The target is a SOS1/NGEF-like PH domain-containing protein from Rhabditomorpha.

Target sequence: MDSFEVAEGDEPSKERYVFLFKNKLMITDKNDRTTPATYTHCATIRLDKYTVTTHALHEDTIILKPKELGLPQFSLKPKDSGTAEYVRKAWLKDIAEEQEAYGKRAF

Starting nanobody, numbered sequentially along the chain: EVQLQASGGGLVQAGGSLRLSCAASRSISSFPLMGWYRQAPGKQRELVASILSDGSTIYPDSVKGRFAISRDNAENTVYLQMNSLKPEDTAVYYCNTEDSARDEFWGQGTQVTVSS

Computed backbone of the complex, before any changes:
């Protein structure tokens, strides 16, 4: 789990906490007043329905482009500019590994 | 492999409460994600609640403040306490889990019907 500036479709970007699970990302908002933490679910991204790439001009930004009509595009920009490239590389690697593993099971 | 048994559904009047249980066939203490989903006729299955191994929880806005997920590792059971129920909460409720190998397991559904 890491925090990102997330844009869904045409909506303005907002700070979100993103979890990677089996074949999905969960996009959440964190409630800072609880222990253990409580999160509000905002969206689920089914990884088999998305192509993952990077922005041509903003190399720290991950782009999730839908394979199907009616699904929104997402952009994930690491919040901390000092670690942004490291976070982007780690997440791209982890997402690619999950997509490959799911493809083998589903195919 | 794990088998999940959901129970506790039923008919209740609006404003009422129900507690769902999901009993697992083996220890749940190491599972990174357990949760509840629901599906109403003609609608897509949607997340209702998740609980992580560290006790963190995730809820959609539609149930936040009304539903509470918890787990009892000694009983290998996950609970969903549903309060202030509304007719729009009517659905089949399913529990699920992912184990450490990211294999996903689903229980059979339990029907919840909320009358006005």
């Amino acid at each position: 789990m890491d925090s990102f500036e997330v844009a869904e479709g045409d909506e303005p970007s907002k700070e979100r906490y993103v979890f990677l699970f089996k074949n999905k990302l969960m996009i959440t908002d964190k409630n800072d007043r609880t222990t253990p933490a409580t999160y509000t679910h905002c969206a689920t991204i089914r990884l088999d329905k998305y192509t993952v790439t990077t922005h041509a001009l903003h190399e720290d930004t991950i782009i999730l482009k839908p394979k199907e009509l009616g699904l929104p595009q997402f952009s994930l920009k690491p919040k901390d500019s000092g670690t942004a490239e490291y976070v982007r590389k780690a997440w791209l690697k982890d997402i690619a590994e999950e997509q490959e593993a799911y493809g083998k099971r589903a195919f | 492999e794990v088998q999940l048994q959901a129970s506790g559904g039923g008919l209740v009047q609006a404003g009422g409460s129900l507690r769902l249980s999901c009993a697992a066939s083996r220890s749940i203490s190491s599972f990174p994600l357990m949760g509840w989903y629901r599906q109403a006729p003609g609608k897509q299955r949607e997340l209702v609640a998740s609980i992580l191994s560290d006790g963190s929880t995730i809820y959609p806005d539609s149930v936040k403040g009304r539903f509470a997920i918890s787990r009892d590792n000694a009983e290998n059971t996950v609970y969903l306490q549903m309060n202030s129920l509304k007719p729009e909460d009517t659905a089949v409720y399913y529990c699920n889990t992912e184990d450490s190998a990211r294999d996903e397991f689903w229980g059979q559904g339990t029907q919840v019907t909320v009358s006005s």

Every structure and outcome here comes from computer modelling, and none has been measured.

Does predicted binding go up, down or stay flat with the swaps D54F and I58L in the binder's CDR2? Down, sharply. Binder D54 only grazes target P36, whereas I58 rests against target F19, Y39 and H41. The variant has no reliable pose to inspect. Leucine's different branching may fit that aromatic patch poorly, but the bulky new phenylalanine could equally be responsible.

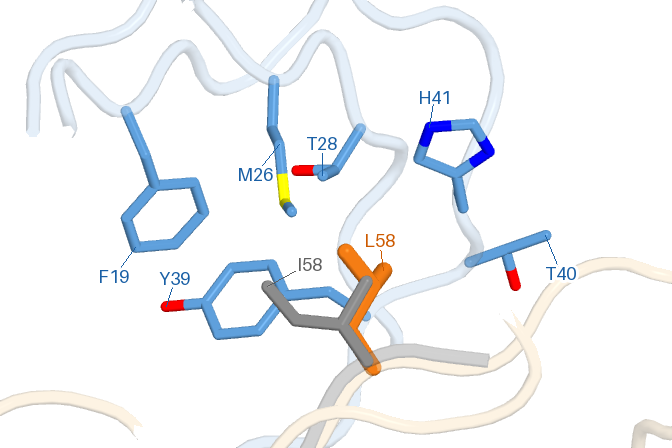
I58L, laid onto the earlier pose near target F19, Y39 and H41, with the old side chain gray, the new one orange and target residues blue. Dashes in these pictures mark polar contacts in a single prediction; some don't hold up in repeat predictions, and the text doesn't count them.

Is a variant with G55V and Y59T, also in CDR2, predicted to bind more weakly than the working design, or more strongly? Much more weakly, the model predicts. Binder Y59 lies against target T38 and makes backbone hydrogen bonds with Y39 and H41, while G55 just brushes P36. The variant docks differently, with V55 against target E5, A7 and K77 and T59 holding no stable contact. Valine may be unable to adopt glycine's backbone shape, though neither swap is tested alone.

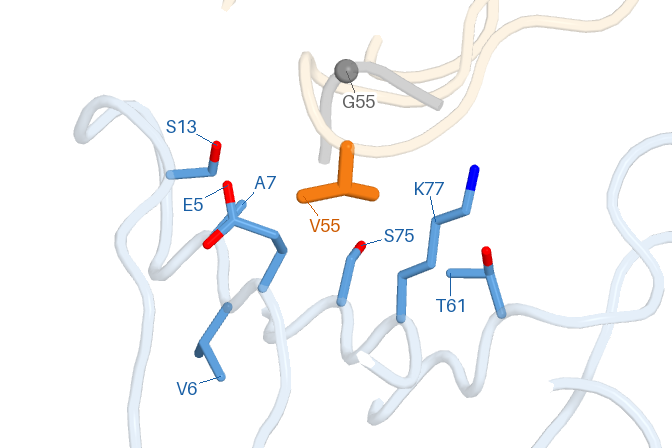
G55V near target E5, A7 and K77, with the old binder laid onto the new pose.

How does L52Y in CDR2 compare with the working design? It is predicted to fall far short. Binder L52 nestles against target F19 and F21, a natural partnership between a greasy side chain and aromatic rings. With tyrosine, the model finds no convincing pose. A larger ring tipped with a hydroxyl may be too much for this spot.

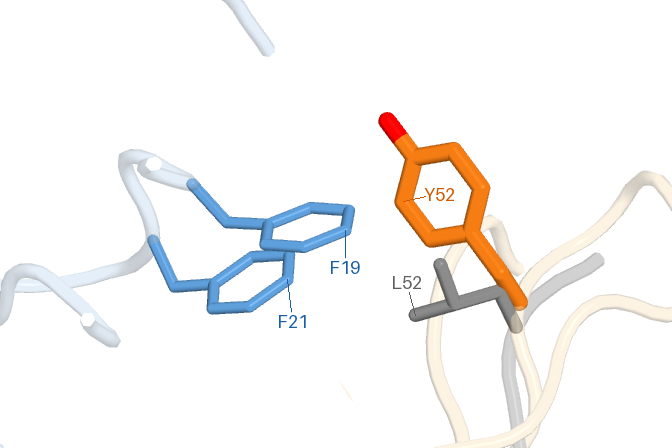
L52Y beside target F19 and F21.

Up, down or flat for Y59D alone? Flat, by prediction. Aspartate gives up the tyrosine's contact with target T38 but keeps both backbone hydrogen bonds, to Y39 and H41. Nearby, binder T57 loses its hydrogen bond to T38, and I58 gains contact with target F21 and M26. The backbone seems to matter more here than the ring does. The starting sequence remains the working design.

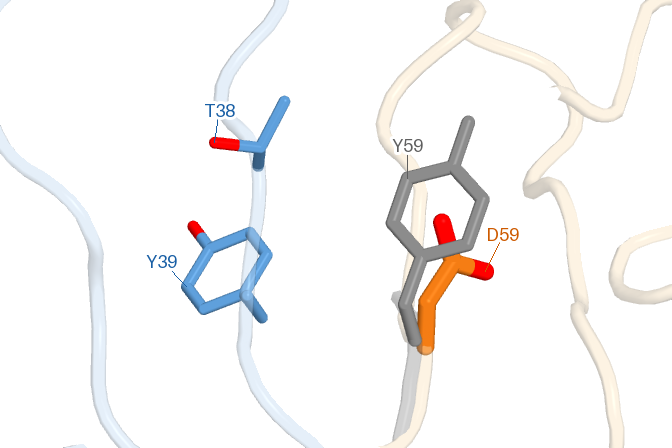
Y59D beside target T38 and Y39.

Is modelled binding weaker or stronger with L33I in CDR1? Probably neither; the prediction is roughly equal. Leucine touches target F21, and isoleucine touches both F21 and M26. Binder E104 gains a salt bridge to target R46, while binder R102 loses one to target E98, along with a backbone hydrogen bond to K22. Exchanging one hydrophobic shape for another appears to buy little, and the swap is not kept.

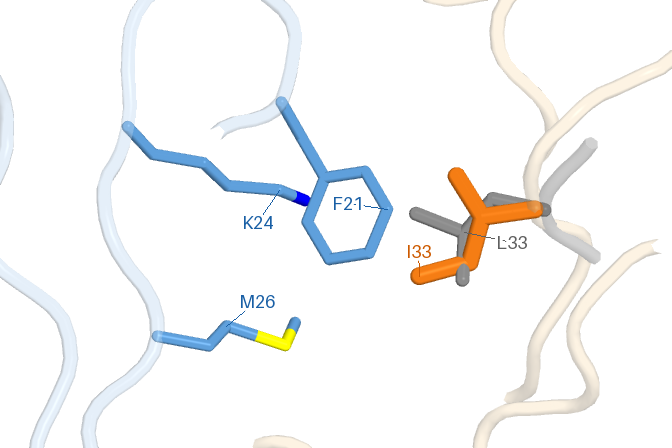
L33I among target F21, K24 and M26.

How does L52F fare against the working design? It is predicted to underperform. Phenylalanine still meets target F19 and F21, as leucine does, and binder D103 gains a salt bridge to target K22. However, binder S56 comes away from target Y39, and T57 loses its hydrogen bond to T38. Even without a hydroxyl, a ring seems to disturb the neighbouring stretch of CDR2.

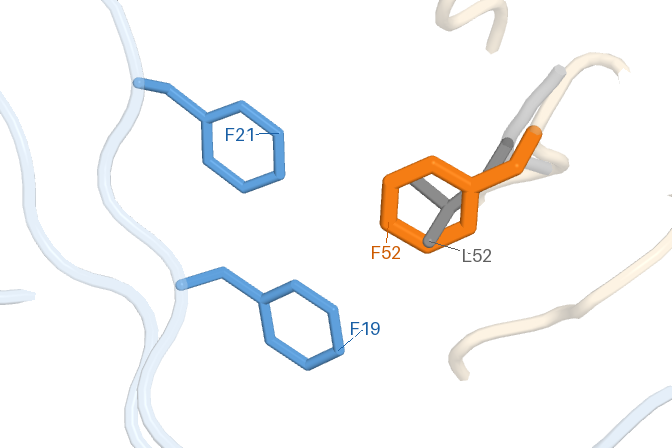
L52F against target F19 and F21.

Which way does predicted binding move with P32Q in CDR1 together with Y59H? Up. Binder P32 has no stable contact, and glutamine lightly touches target F21. Histidine keeps the backbone bonds to target Y39 and H41, although both position 59 and binder T57 let go of T38. These contacts hardly explain the gain, and we cannot divide the credit between the swaps. Both enter the working design.

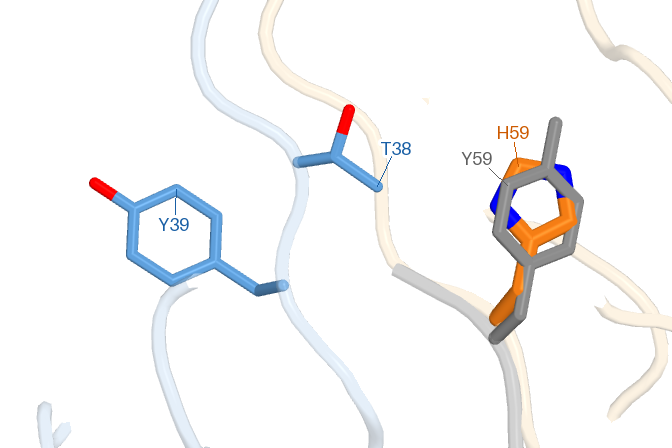
Y59H beside target T38 and Y39.

Would E98D in the binder's CDR3 weaken or strengthen predicted binding? Most likely neither. The glutamate lies against target F21 and K22 and hydrogen-bonds to the K22 backbone, whereas the shorter aspartate scarcely reaches K22. Binder E104 also leaves K22, but D99 forms a salt bridge with it, Q32 settles onto target F21, and binder R102 meets target Y102. The gains may offset the losses, and glutamate stays.

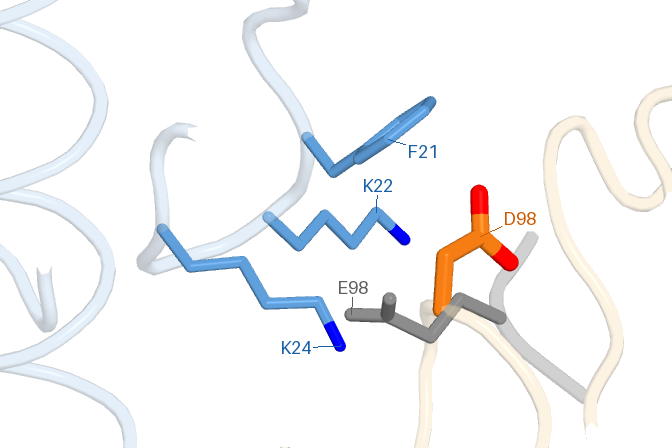
Binder E98D near target F21, K22 and K24.

What about removing that side chain altogether, with E98G? The variant is expected to roughly match the working design. Glycine keeps only a faint touch on target K22. Binder S56 and E104 lose their contacts with target Y39 and K22 respectively, while Q32 packs against F21 and K64 gains a hydrogen bond to N31. The glutamate appears to contribute little that cannot be made up elsewhere. The working design is unchanged.

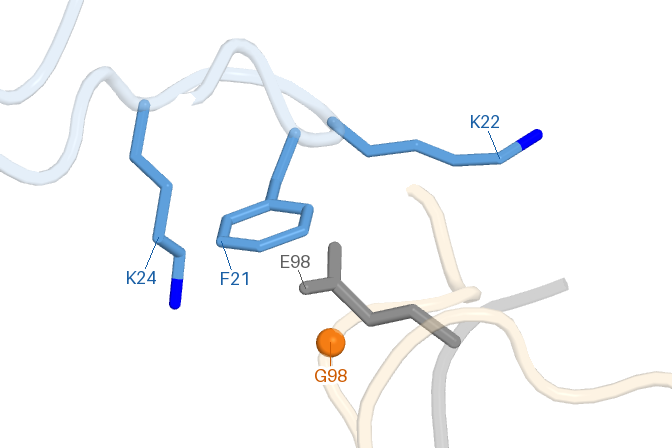
Binder E98G near target F21, K22 and K24.

Up, down or flat for L33E in CDR1 with D103A in CDR3? Up, the model predicts. Glutamate preserves leucine's contact with target F21 and adds a salt bridge to K24, a good use of a hydrocarbon stem with a charged tip. Position 103 has no lasting contact before or after. Binder E98 and E104 leave target K22, while K64 bonds to target N31 and R102 to the backbone of A106. The salt bridge is a tempting explanation, though this pair cannot establish it. Both swaps are carried forward.

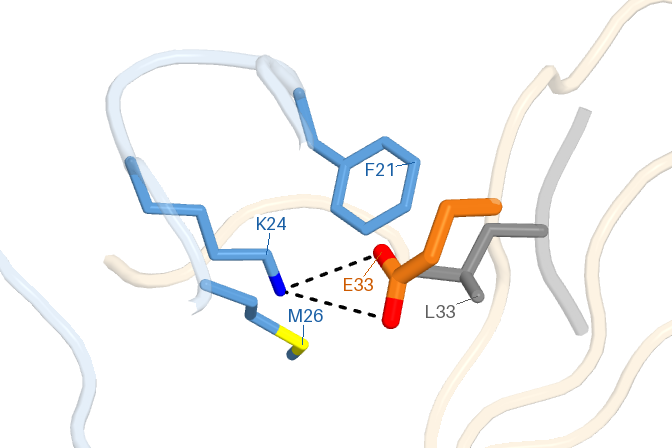
L33E among target F21, K24 and M26.

In this new setting, does binder E98D make computed binding weaker or stronger? The prediction is about equal. The glutamate now rests on target Y102 and forms a salt bridge with R105, both in a helix. Aspartate lies against target K22 instead, and binder R102 loses its bond to A106. Since giving up the R105 bridge costs so little, it is probably not an anchor. The swap is set aside.

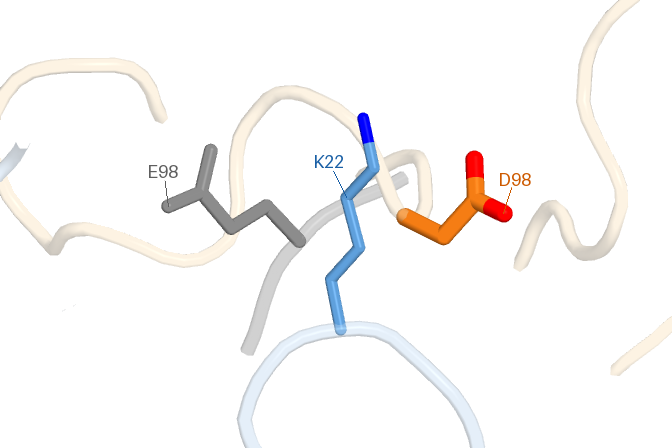
Binder E98D beside target K22, with the old binder laid onto the new pose.

How do S50G and L52P, together in CDR2, compare with the working design? They are predicted to do far worse. Binder S50 loses its slight touch on target M26, while proline still contacts F19 and F21. Binder E98 regains K22, but I58 loses target Y39, and the hydrogen bonds to N31 and A106 disappear. A flexible glycine and a rigid proline could each reshape CDR2, so we cannot blame either alone.

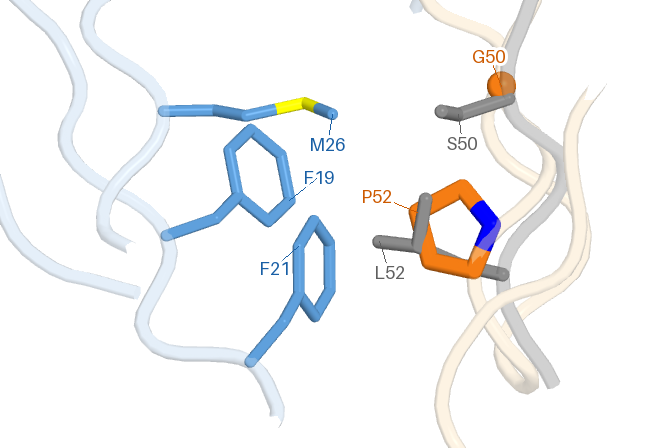
S50G and L52P near target F19, F21 and M26.

Where does S56L in CDR2 take predicted binding? Down. Serine merely skims target P36, A37 and Y39, while leucine packs against F19 and Y39. That sounds useful, but neighbouring binder T57 loses its backbone hydrogen bonds with target A37 and Y39. Binder K64 also loses N31, though E98 regains K22. The larger side chain probably buys its packing by prying the two backbones apart.

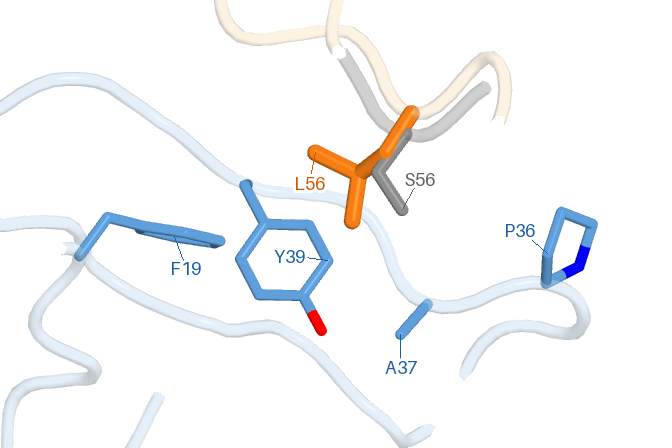
S56L near target F19, P36, A37 and Y39.

Is the E33Q variant predicted to bind more weakly or more strongly than the working design? More weakly, most likely. Glutamine is nearly the same size and still touches target F21, but it has no charge, and the salt bridge to K24 is gone. The pose shifts: binder E98 returns to target F21 and K22, I58 leaves T28, and the bonds to N31 and A106 break. This single swap supports the idea that negative charge at position 33 is valuable.

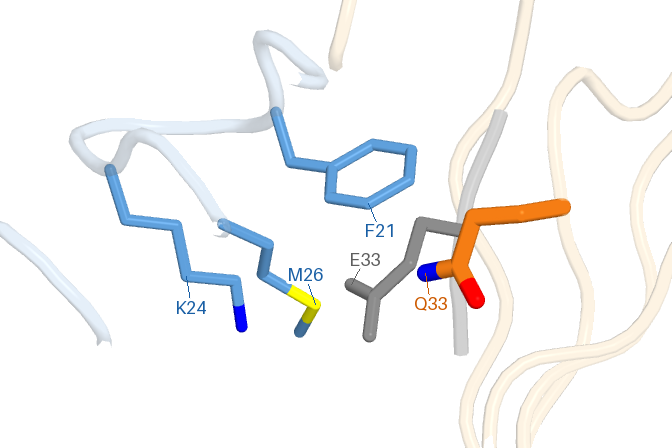
E33Q among target F21, K24 and M26.

How does Q32F in CDR1 measure up? It is predicted to underperform by a wide margin. Glutamine only brushes target L20, and phenylalanine finds no steady partner at all. Binder R102 also loses its bond to target A106. Such small changes do not account for so large a drop, although an unpartnered ring might disturb the loop that carries E33.

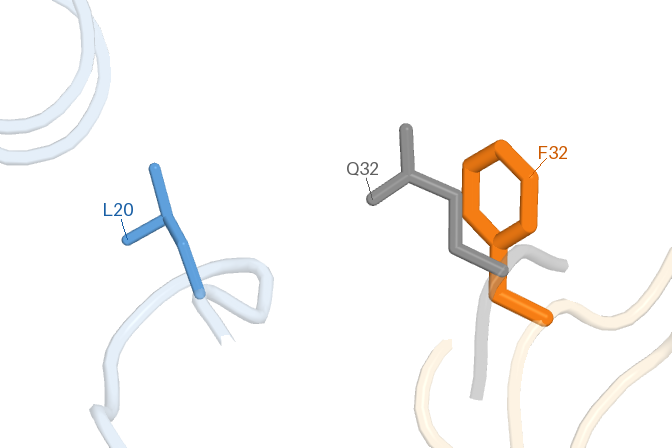
Q32F near target L20.

Up, down or flat for L52F, now in a binder carrying Q32, E33, H59 and A103? Far down, by prediction. Leucine sits against target F19 and F21, but with phenylalanine no dependable pose emerges. Together with the earlier tyrosine and phenylalanine variants, this suggests that the site suits leucine's size and shape better than an aromatic ring.

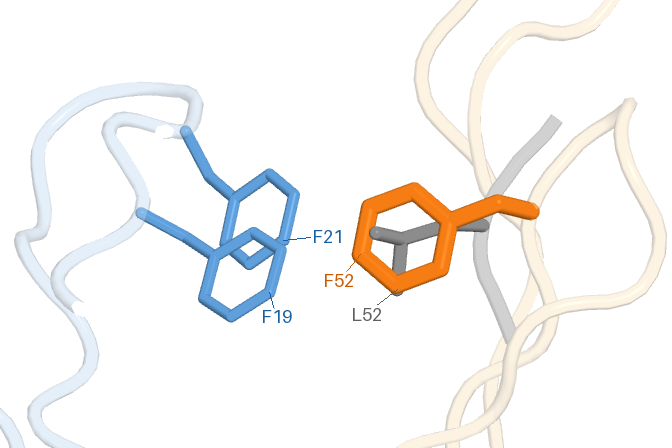
L52F beside target F19 and F21.

Is predicted binding weaker or stronger with E98W in the binder's CDR3? Stronger, most likely. Tryptophan gives up the salt bridge to target R105, keeps contact with Y102, and spreads across K22, N23 and R46. Binder R102 loses its bond to A106 but forms a salt bridge with target E98 and packs against K22, despite their like charges. A broad ring can lie along lysine and arginine side chains, which may explain why it helps where aspartate and glycine make no clear difference. The swap joins the working design.

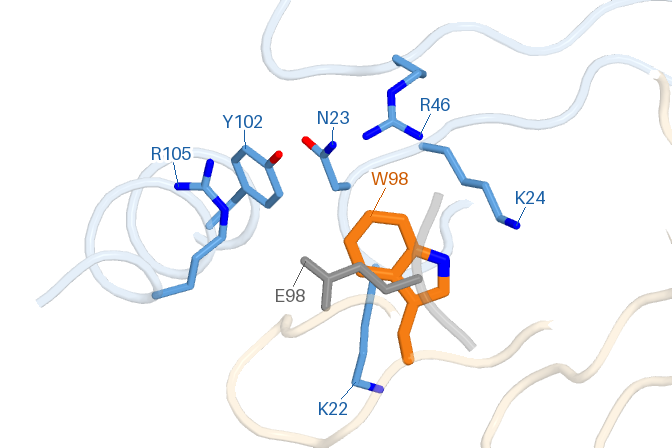
Binder E98W among target K22, N23, R46, Y102 and R105.

That variant is the best overall, carrying P32Q, L33E, Y59H, E98W and D103A. It is predicted to bind far better than the starting nanobody, and its modelled interface is confident.

Final sequence: EVQLQASGGGLVQAGGSLRLSCAASRSISSFQEMGWYRQAPGKQRELVASILSDGSTIHPDSVKGRFAISRDNAENTVYLQMNSLKPEDTAVYYCNTWDSARAEFWGQGTQVTVSS

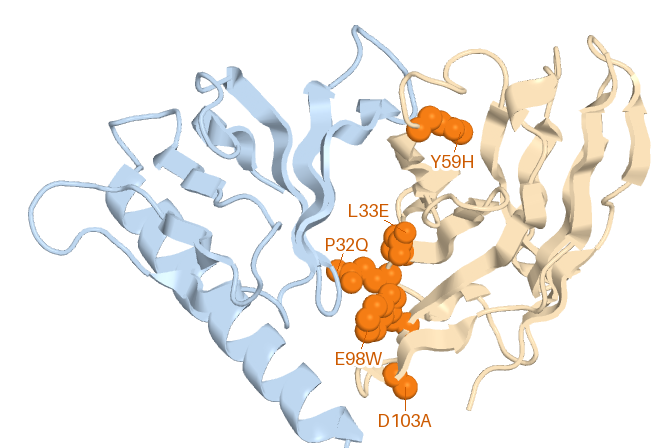
The final complex, with the target pale blue, the binder pale orange and the side chains that differ from the start as orange spheres.

So what does this target want from a binder? The predictions favor aliphatic side chains on the exposed face of its strands: binder L52 against target F19 and F21, L47 against M26 and H41, and I58 against F19, F21, T28, Y39 and H41. Beside these, they favor backbone pairing from binder positions 57 and 59 to target A37, Y39 and H41, with a small residue at 56. Position 59 keeps that pairing as tyrosine, aspartate or histidine, and binder K64 adds hydrogen bonds to target N31 and T40.

In CDR1, the predictions favor glutamate at 33, which touches target F21 and pairs with K24, a lysine also held by binder Y37. Glutamine suits position 32, where the final model bonds it to the backbone of target L20 and packs it against F21. In CDR3, they favor tryptophan at 98, spanning target K22, N23, R46 and Y102, accompanied by salt bridges from binder R102 to target E98 and from binder E104 to target R46.

They argue against aromatic rings at binder position 52, phenylalanine at 32, leucine at 56 and neutralizing E33. The paired CDR2 swaps also fare badly, although their individual effects are unknown. Above all, they discourage extra packing that comes at the expense of CDR2's backbone hydrogen bonds.